Student: An arginine stands out beside a largely hydrophobic patch on the helices of this target, a tetratricopeptide repeat-containing protein from Pseudomonadota.

The target is: MKATTEILQLLSEVGYMACFKGDSVRSQAIMEGVDAIAREQSSIKMGVAVAKMYAGDMDGAISIFRDQVLAKEPDHMSAKCFLGIALNLSGEADEARTLFEEVSLRGNSDEKGIADFYLSK

The starting 67-residue minibinder is: SKEKRQKLIETLYILFIELEEAVKRGDEAERKRIMEALRKAVKENGFDPDEAEEVFLLIFQRLIEAQ

Backbone model:
């Protein structure tokens, strides 16, 4: 079981790589496949939501970040960071700014850097 | 190491693409090469090759069925 969890996390990272390379079709397929096996892991739900963002489905991504990740883990700074990005792209700038302000205060150095970039706009 | 893990991730991504192409054209020799490459890569990074292959193929099957 522990090895299976680590393998699923490894393959979710493959899904992220596909996403960042612009291969949104494979990214979504990989993330949804891992999610179907992993069941109810917030780190896997993050991958599904991010793949939806890169596929252009901002509403789907926002729903997952809010209702599946942050509902279970209200202090998940990466989810708040990505949710902020999706909200900005959807035109919800005030809500996005509130999230980035929280990430800027409470996130790790990478998350803070992203949040601070968006706050400077 | 982060560099070793990143290389493994890139290798697995390439193997997904190659496997999809090999299956599409029915190239059994290439499919076998890809599965051996998969097993070697995950084993060298401390994963159980039998378990990693099983999970990889389950995800691959869903990818093929979704298209």
């Amino acid at each position: 079981m522990k090895a299976t969890t680590e393998i699923l996390q490894l393959l979710s990272e493959v899904g992220y790589m596909a996403c960042f390379k612009g291969d949104s079709v494979r990214s979504q397929a990989i993330m949804e496949g891992v999610d179907a096996i992993a069941r109810e892991q917030s780190s896997i739900k993050m991958g599904v939501a991010v793949a939806k963002m890169y596929a252009g489905d901002m509403d789907g991504a926002i729903s997952i970040f809010r209702d599946q990740v942050l509902a279970k883990e209200p202090d998940h700074m990466s989810a708040k960071c990505f949710l902020g990005i999706a909200l900005n792209l959807s035109g919800e700038a005030d809500e996005a700014r509130t999230l980035f302000e929280e990430v800027s205060l409470r996130g790790n150095s990478d998350e803070k850097g992203i949040a601070d970039f968006y706050l400077s706009k | 190491s982060k560099e070793k893990r990143q290389k493994l991730i890139e290798t697995l991504y390439i193997l997904f693409i190659e496997l999809e192409e090999a299956v599409k054209r029915g190239d059994e020799a290439e499919r076998k090469r890809i599965m051996e490459a998969l097993r070697k890569a995950v084993k060298e990074n401390g994963f159980d090759p039998d378990e990693a292959e099983e999970v990889f193929l389950l995800i691959f099957q869903r990818l093929i069925e979704a298209q």

Tutor: That arginine, the target's Arg26, forms a salt bridge with the binder's Glu20. All structures and outcomes here are computed predictions, not measurements. Each design is compared with the parent, the best so far. Replaced residues are always the binder's, and the partners they touch are the target's.

Student: What happens with Ile9 to Val, Phe47 to Ile and Glu51 to Ile? Ile9 touches Glu13, Val14 and Met17; Phe47 touches Glu6, Ile7 and Leu10; Glu51 meets Ala3 and Ile7 and hydrogen-bonds to Thr4.

Tutor: Predicted binding is essentially unchanged, so the parent stays. Val9 keeps its partners, while Ile47 retains only Glu6 and Ile51 only Ala3. Those losses surprisingly carry no net cost.

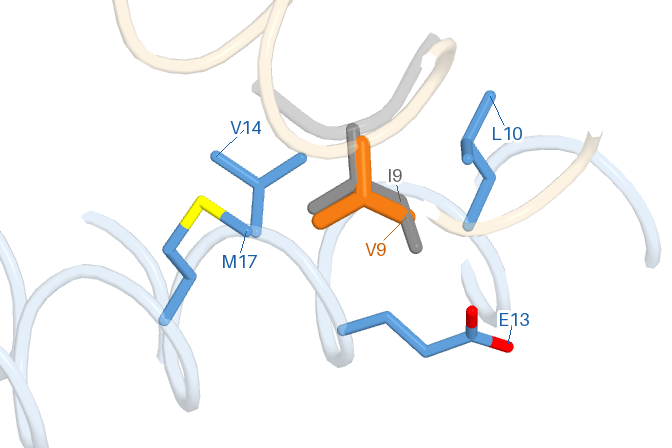
Ile9 to Val near Glu13, Val14 and Met17, with the old side chain gray, the new orange and target residues blue. Only one of the repeated predictions is pictured each time, with dashes for its possible hydrogen bonds; a bond that most other predictions lack is treated as absent in the text.

Student: And Glu54 to Val, Leu57 to Glu and Gln67 to Asn? Only Gln67 makes any contact, grazing Val25.

Tutor: Predicted affinity is higher, and this becomes the parent. Val54 brushes Ile37, while Glu57 and Asn67 have no lasting partners. Hydrophobic valine may suit Ile37 better than a charge, but no replacement is isolated.

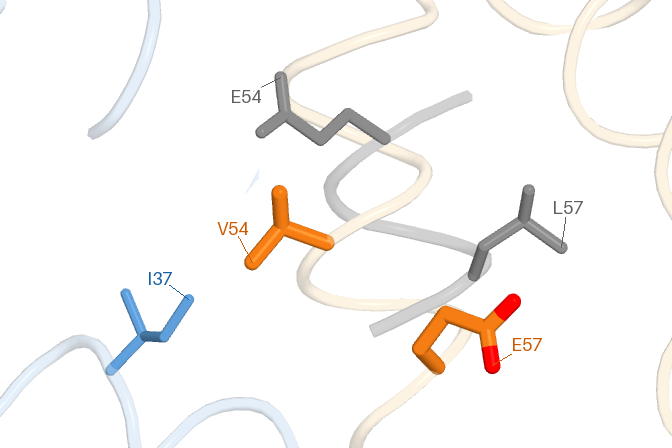
Glu54 to Val and Leu57 to Glu, with the target's Ile37.

Student: What about Phe16 to Tyr, Phe47 to Tyr and Leu58 to Trp? Phe16 lies against Leu11, Val14 and Ile30, Phe47 against Glu6, Ile7 and Leu10, and Leu58 against Gly33.

Tutor: The calculation disfavors them. Tyr16 loses Leu11, Tyr47 keeps its partners, and Trp58 adds Ala36 and Ile37. A hydroxyl in a hydrophobic patch or excess bulk could be responsible.

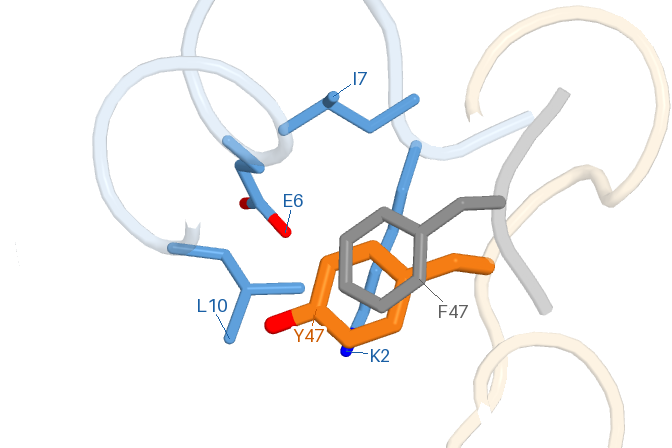
Phe47 to Tyr near Glu6, Ile7 and Leu10.

Student: Take Leu8 to Ile, Tyr13 to Thr and Phe56 to Tyr. Leu8 touches Leu10 and Phe56 touches Leu11. Tyr13 spans Val14, Met17, Ala18 and Lys21 and hydrogen-bonds to Asp23.

Tutor: Predicted binding is greatly reduced, and no reliable bound arrangement emerges. Threonine probably cannot match tyrosine's surface or reach, though the other replacements may contribute.

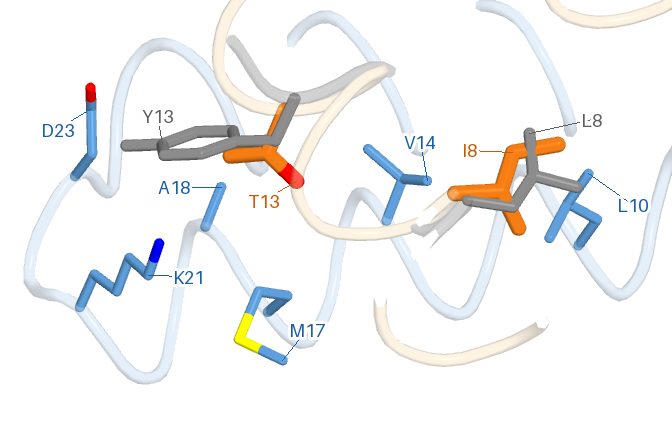
Tyr13 to Thr and Leu8 to Ile, with Leu10, Met17, Lys21 and Asp23.

Student: How does Gln6 to Arg fare? Gln6 only skims Met17.

Tutor: Predicted affinity is about the same, and the parent stays. Arg6 finds no regular partner, suggesting a peripheral position.

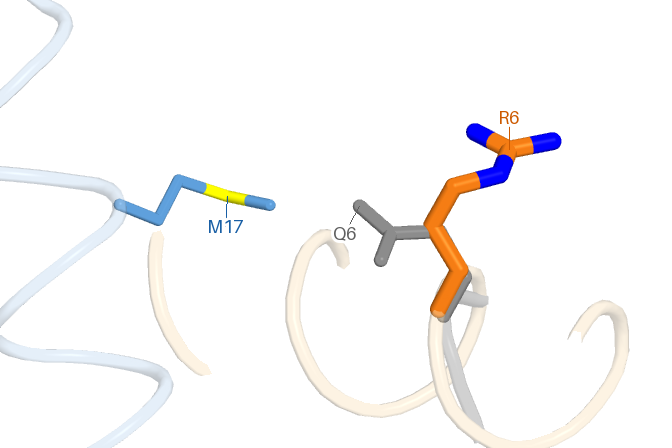
Gln6 to Arg near Met17.

Student: Consider Glu51 to Lys, Leu58 to Phe and Arg62 to Lys. Glu51 now just grazes Ala3 and Thr4, Leu58 touches Gly33, and Arg62 meets Ala29, Glu32 and Gly33.

Tutor: They are predicted to weaken binding. Lys51 brushes Thr4 and Ile7, Phe58 adds Ala36 and Ile37, and Lys62 loses Gly33. A large ring at 58 is again a suspect, without proof.

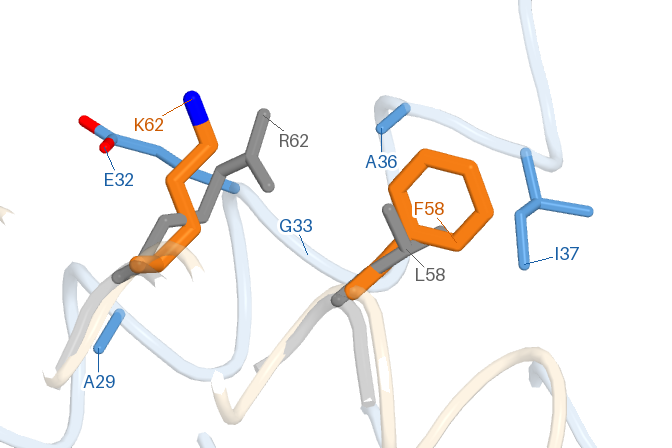
Arg62 to Lys and Leu58 to Phe, with Glu32, Gly33 and Ile37.

Student: What if Glu51 to Leu alone changes that light contact with Ala3 and Thr4?

Tutor: Predicted affinity is lower. Leu51 rests on Thr4, and the binder's Val55 shifts from Val34 to Ile37. Since isoleucine at 51 is tolerated alongside other replacements, the cause is unclear.

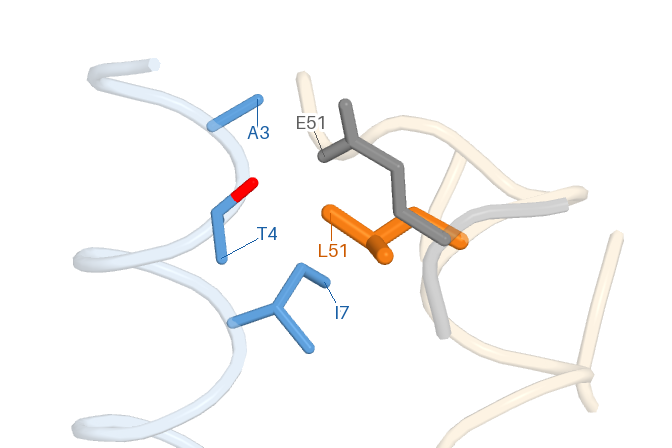
Glu51 to Leu near Ala3, Thr4 and Ile7.

Student: And Ile17 to Lys, Phe56 to Asn and Leu63 to Lys? Ile17 touches Arg26, Phe56 touches Leu11, and Leu63 touches Arg26 and Ala29.

Tutor: The calculation strongly disfavors this design. Lys17 stays against Arg26, Asn56 loses Leu11, and Lys63 keeps only Ala29. Repulsion from Arg26 and lost hydrophobic contact are both plausible costs.

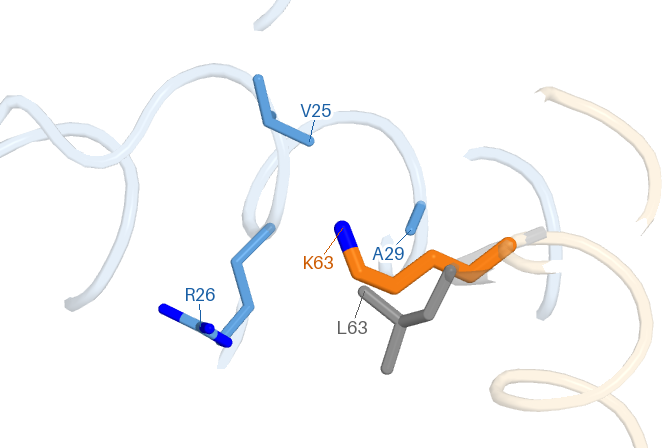
Leu63 to Lys near Val25, Arg26 and Ala29.

Student: What of Arg31 to Gln, Lys32 to Ala and Arg62 to Lys? Only Arg62 contacts the target, at Ala29, Glu32 and Gly33.

Tutor: Predicted binding hardly changes, so none is kept. Gln31 and Ala32 remain out of contact. Lys62 loses Gly33 but preserves a positive charge beside Glu32, which may suffice.

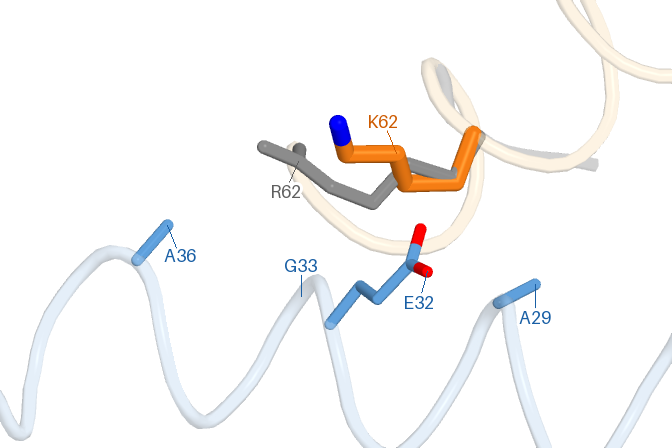
Arg62 to Lys near Ala29, Glu32 and Gly33.

Student: Ala52 sits against Ile7. What does Ala52 to Phe do?

Tutor: It is predicted to weaken binding. Phe52 also reaches Leu11, but the binder's Phe56 loses Leu11 and its Val55 loses Val34. The ring seems to displace neighboring contacts.

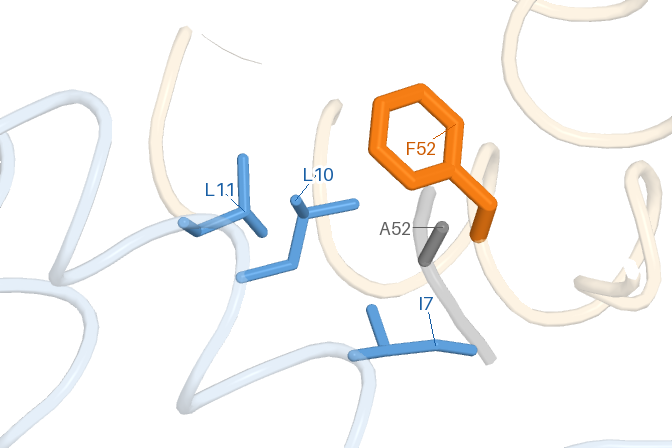
Ala52 to Phe near Ile7, Leu10 and Leu11.

Student: How about Ile17 to Met, Val42 to Ser and Leu63 to Phe? Ile17 touches Arg26, Val42 grazes Leu10, and Leu63 meets Arg26 and Ala29.

Tutor: Predicted binding is reduced. Met17 of the binder only skims Asp23 and Arg26, Ser42 loses contact, and Phe63 keeps its partners. The binder's Phe16 leaves Leu11 and Val14, possibly weakening the hydrophobic center.

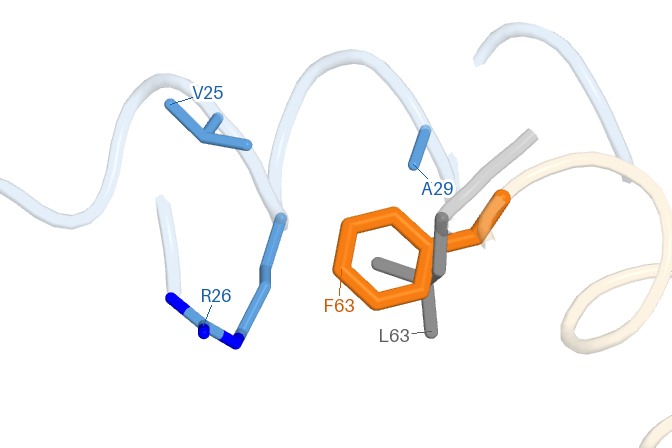
Leu63 to Phe near Val25, Arg26 and Ala29.

Student: Take Arg5 to Gln, Phe47 to Tyr and Ala52 to Glu. Arg5 forms a salt bridge with Glu13, Phe47 covers Glu6, Ile7 and Leu10, and Ala52 touches Ile7.

Tutor: Predicted affinity is much lower. Gln5 loses Glu13 and merely brushes Leu10, while Tyr47 and Glu52 keep their partners. Leaving Glu13 unpaired and pressing a charge against Ile7 could both hurt.

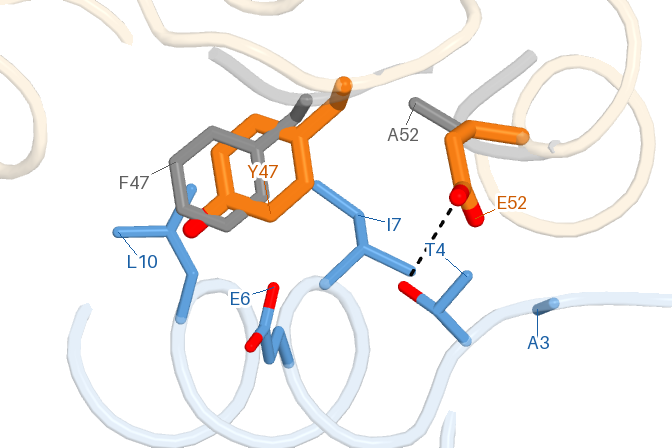
Phe47 to Tyr and Ala52 to Glu, with Glu6, Ile7 and Leu10.

Student: And Glu10 to Val, Ile17 to Trp and Val55 to Leu? Glu10 touches Met17, Ile17 touches Arg26, and Val55 meets Leu8, Leu11 and Val34.

Tutor: These are predicted to weaken binding greatly. Val10 and Trp17 keep their partners, while Leu55 trades Val34 for Ile7 and Ile37. The binder's loop also meets Met1 and Lys2 of the target, so added bulk may shift the fit.

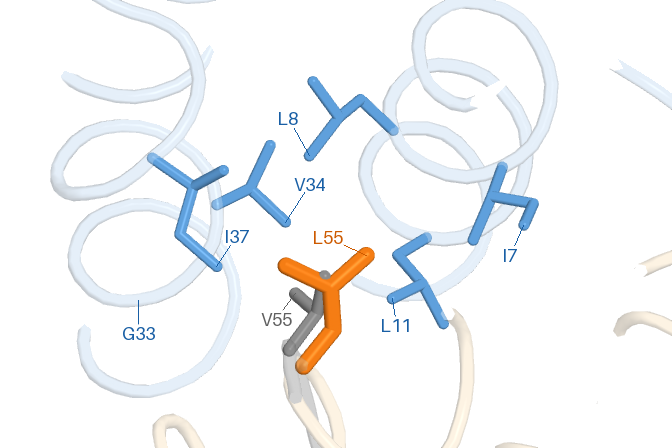
Val55 to Leu among Ile7, Leu11, Val34 and Ile37.

Student: Leu58 lies against Gly33. What happens with Leu58 to Ala?

Tutor: Predicted binding is improved, making this the parent. Ala58 touches Gly33 and Ile37, while the binder's Val55 gains Ile37 and its Ile59 gains Gly33. Glycine has no side chain, so a small partner probably lets the helices nestle together. That also fits the designs with Trp and Phe here.

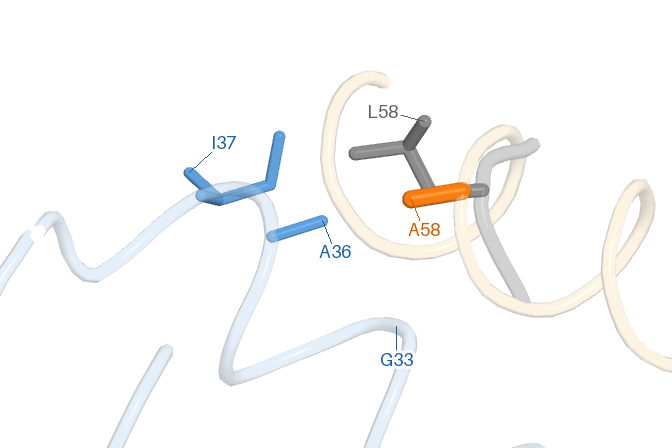
Leu58 to Ala near Gly33, Ala36 and Ile37.

Student: What about Lys40 to Asp, where the lysine has no consistent partner?

Tutor: Predicted affinity stays level, and the parent remains. Asp40 has no partner either, so the charge reversal is probably too distant to matter.

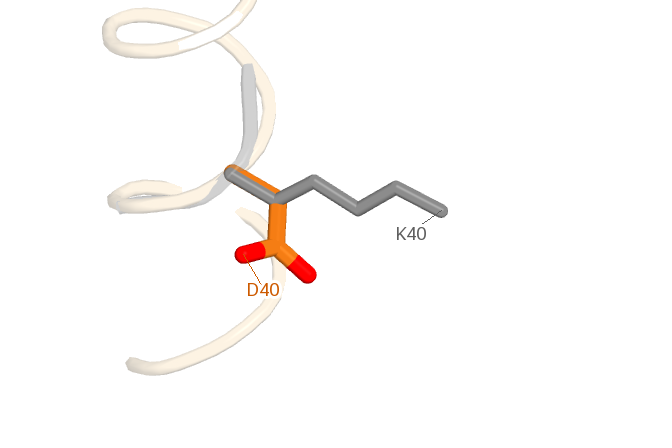
Lys40 to Asp, with no target residue close enough to draw.

Student: Consider Leu12 to Ala, Phe47 to Leu and Phe56 to Tyr. Leu12 touches Leu10 and Val14, Phe47 covers Glu6, Ile7 and Leu10, and Phe56 meets Leu11.

Tutor: This design is disfavored by the calculation. Ala12 only grazes Val14, Leu47 loses Leu10, and Tyr56 keeps Leu11. Uncovering Leu10 from both sides may be the cost.

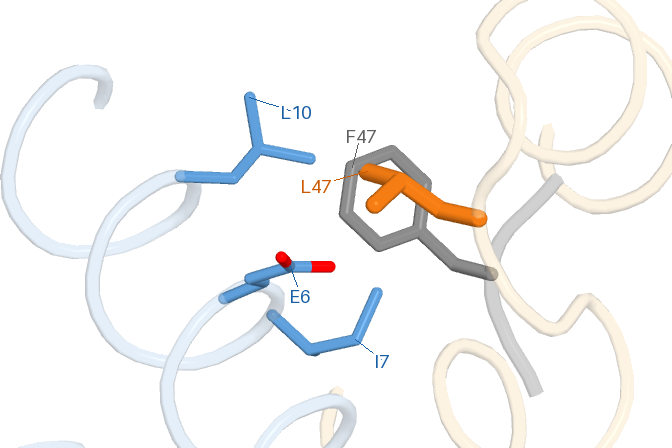
Phe47 to Leu near Glu6, Ile7 and Leu10.

Student: And Arg5 to His, Glu20 to Asp and Arg62 to Lys? Arg5 and Glu20 form salt bridges with Glu13 and Arg26, respectively, and Arg62 touches Ala29 and Glu32.

Tutor: They are predicted to strengthen binding, giving a new parent. His5 hydrogen-bonds to Glu13, Asp20 keeps the salt bridge and also nestles against Arg26, and Lys62 keeps its partners. Shorter side chains may fit more snugly, even with the binder's Lys24 now near the like-charged Arg26, but individual credit is uncertain.

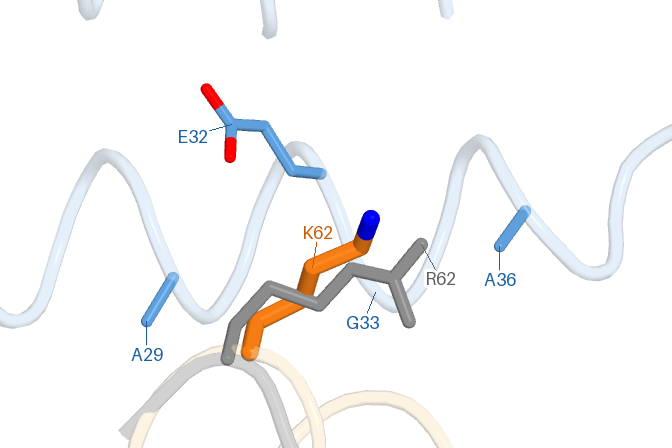
Arg62 to Lys near Ala29, Glu32 and Gly33.

Student: Which design is best overall?

Tutor: That one, with a confidently modelled interface and far higher predicted affinity than the start. It carries His5, Asp20, Val54, Glu57, Ala58, Lys62 and Asn67.

Its sequence is: SKEKHQKLIETLYILFIELDEAVKRGDEAERKRIMEALRKAVKENGFDPDEAEVVFEAIFQKLIEAN

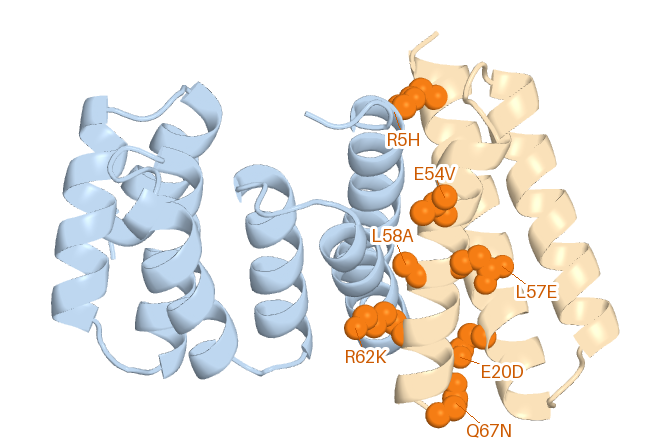
The final complex, with the target pale blue, the binder pale orange and side chains differing from the start as orange spheres.

Student: So what does this target want from a binder?

Tutor: The predictions favor hydrophobic binder residues at 12, 16, 55, 56 and 59, covering the target's Leu10, Leu11, Val14, Ile30 and Val34. They favor keeping the binder's Tyr13, which lies along Met17 and hydrogen-bonds to Asp23. At the edges, they favor an acid at 20 for Arg26 and a hydrogen-bond donor at 5 that reaches Glu13. Much of this rests on combined replacements or retained contacts.

Single replacements give the clearest guidance: alanine is favored at 52, facing Ile7, and at 58, facing Gly33. Avoid bulk at those positions and leucine at 51. More tentatively, avoid lysines at 17 and 63 near Arg26, and charges against the hydrophobic patch.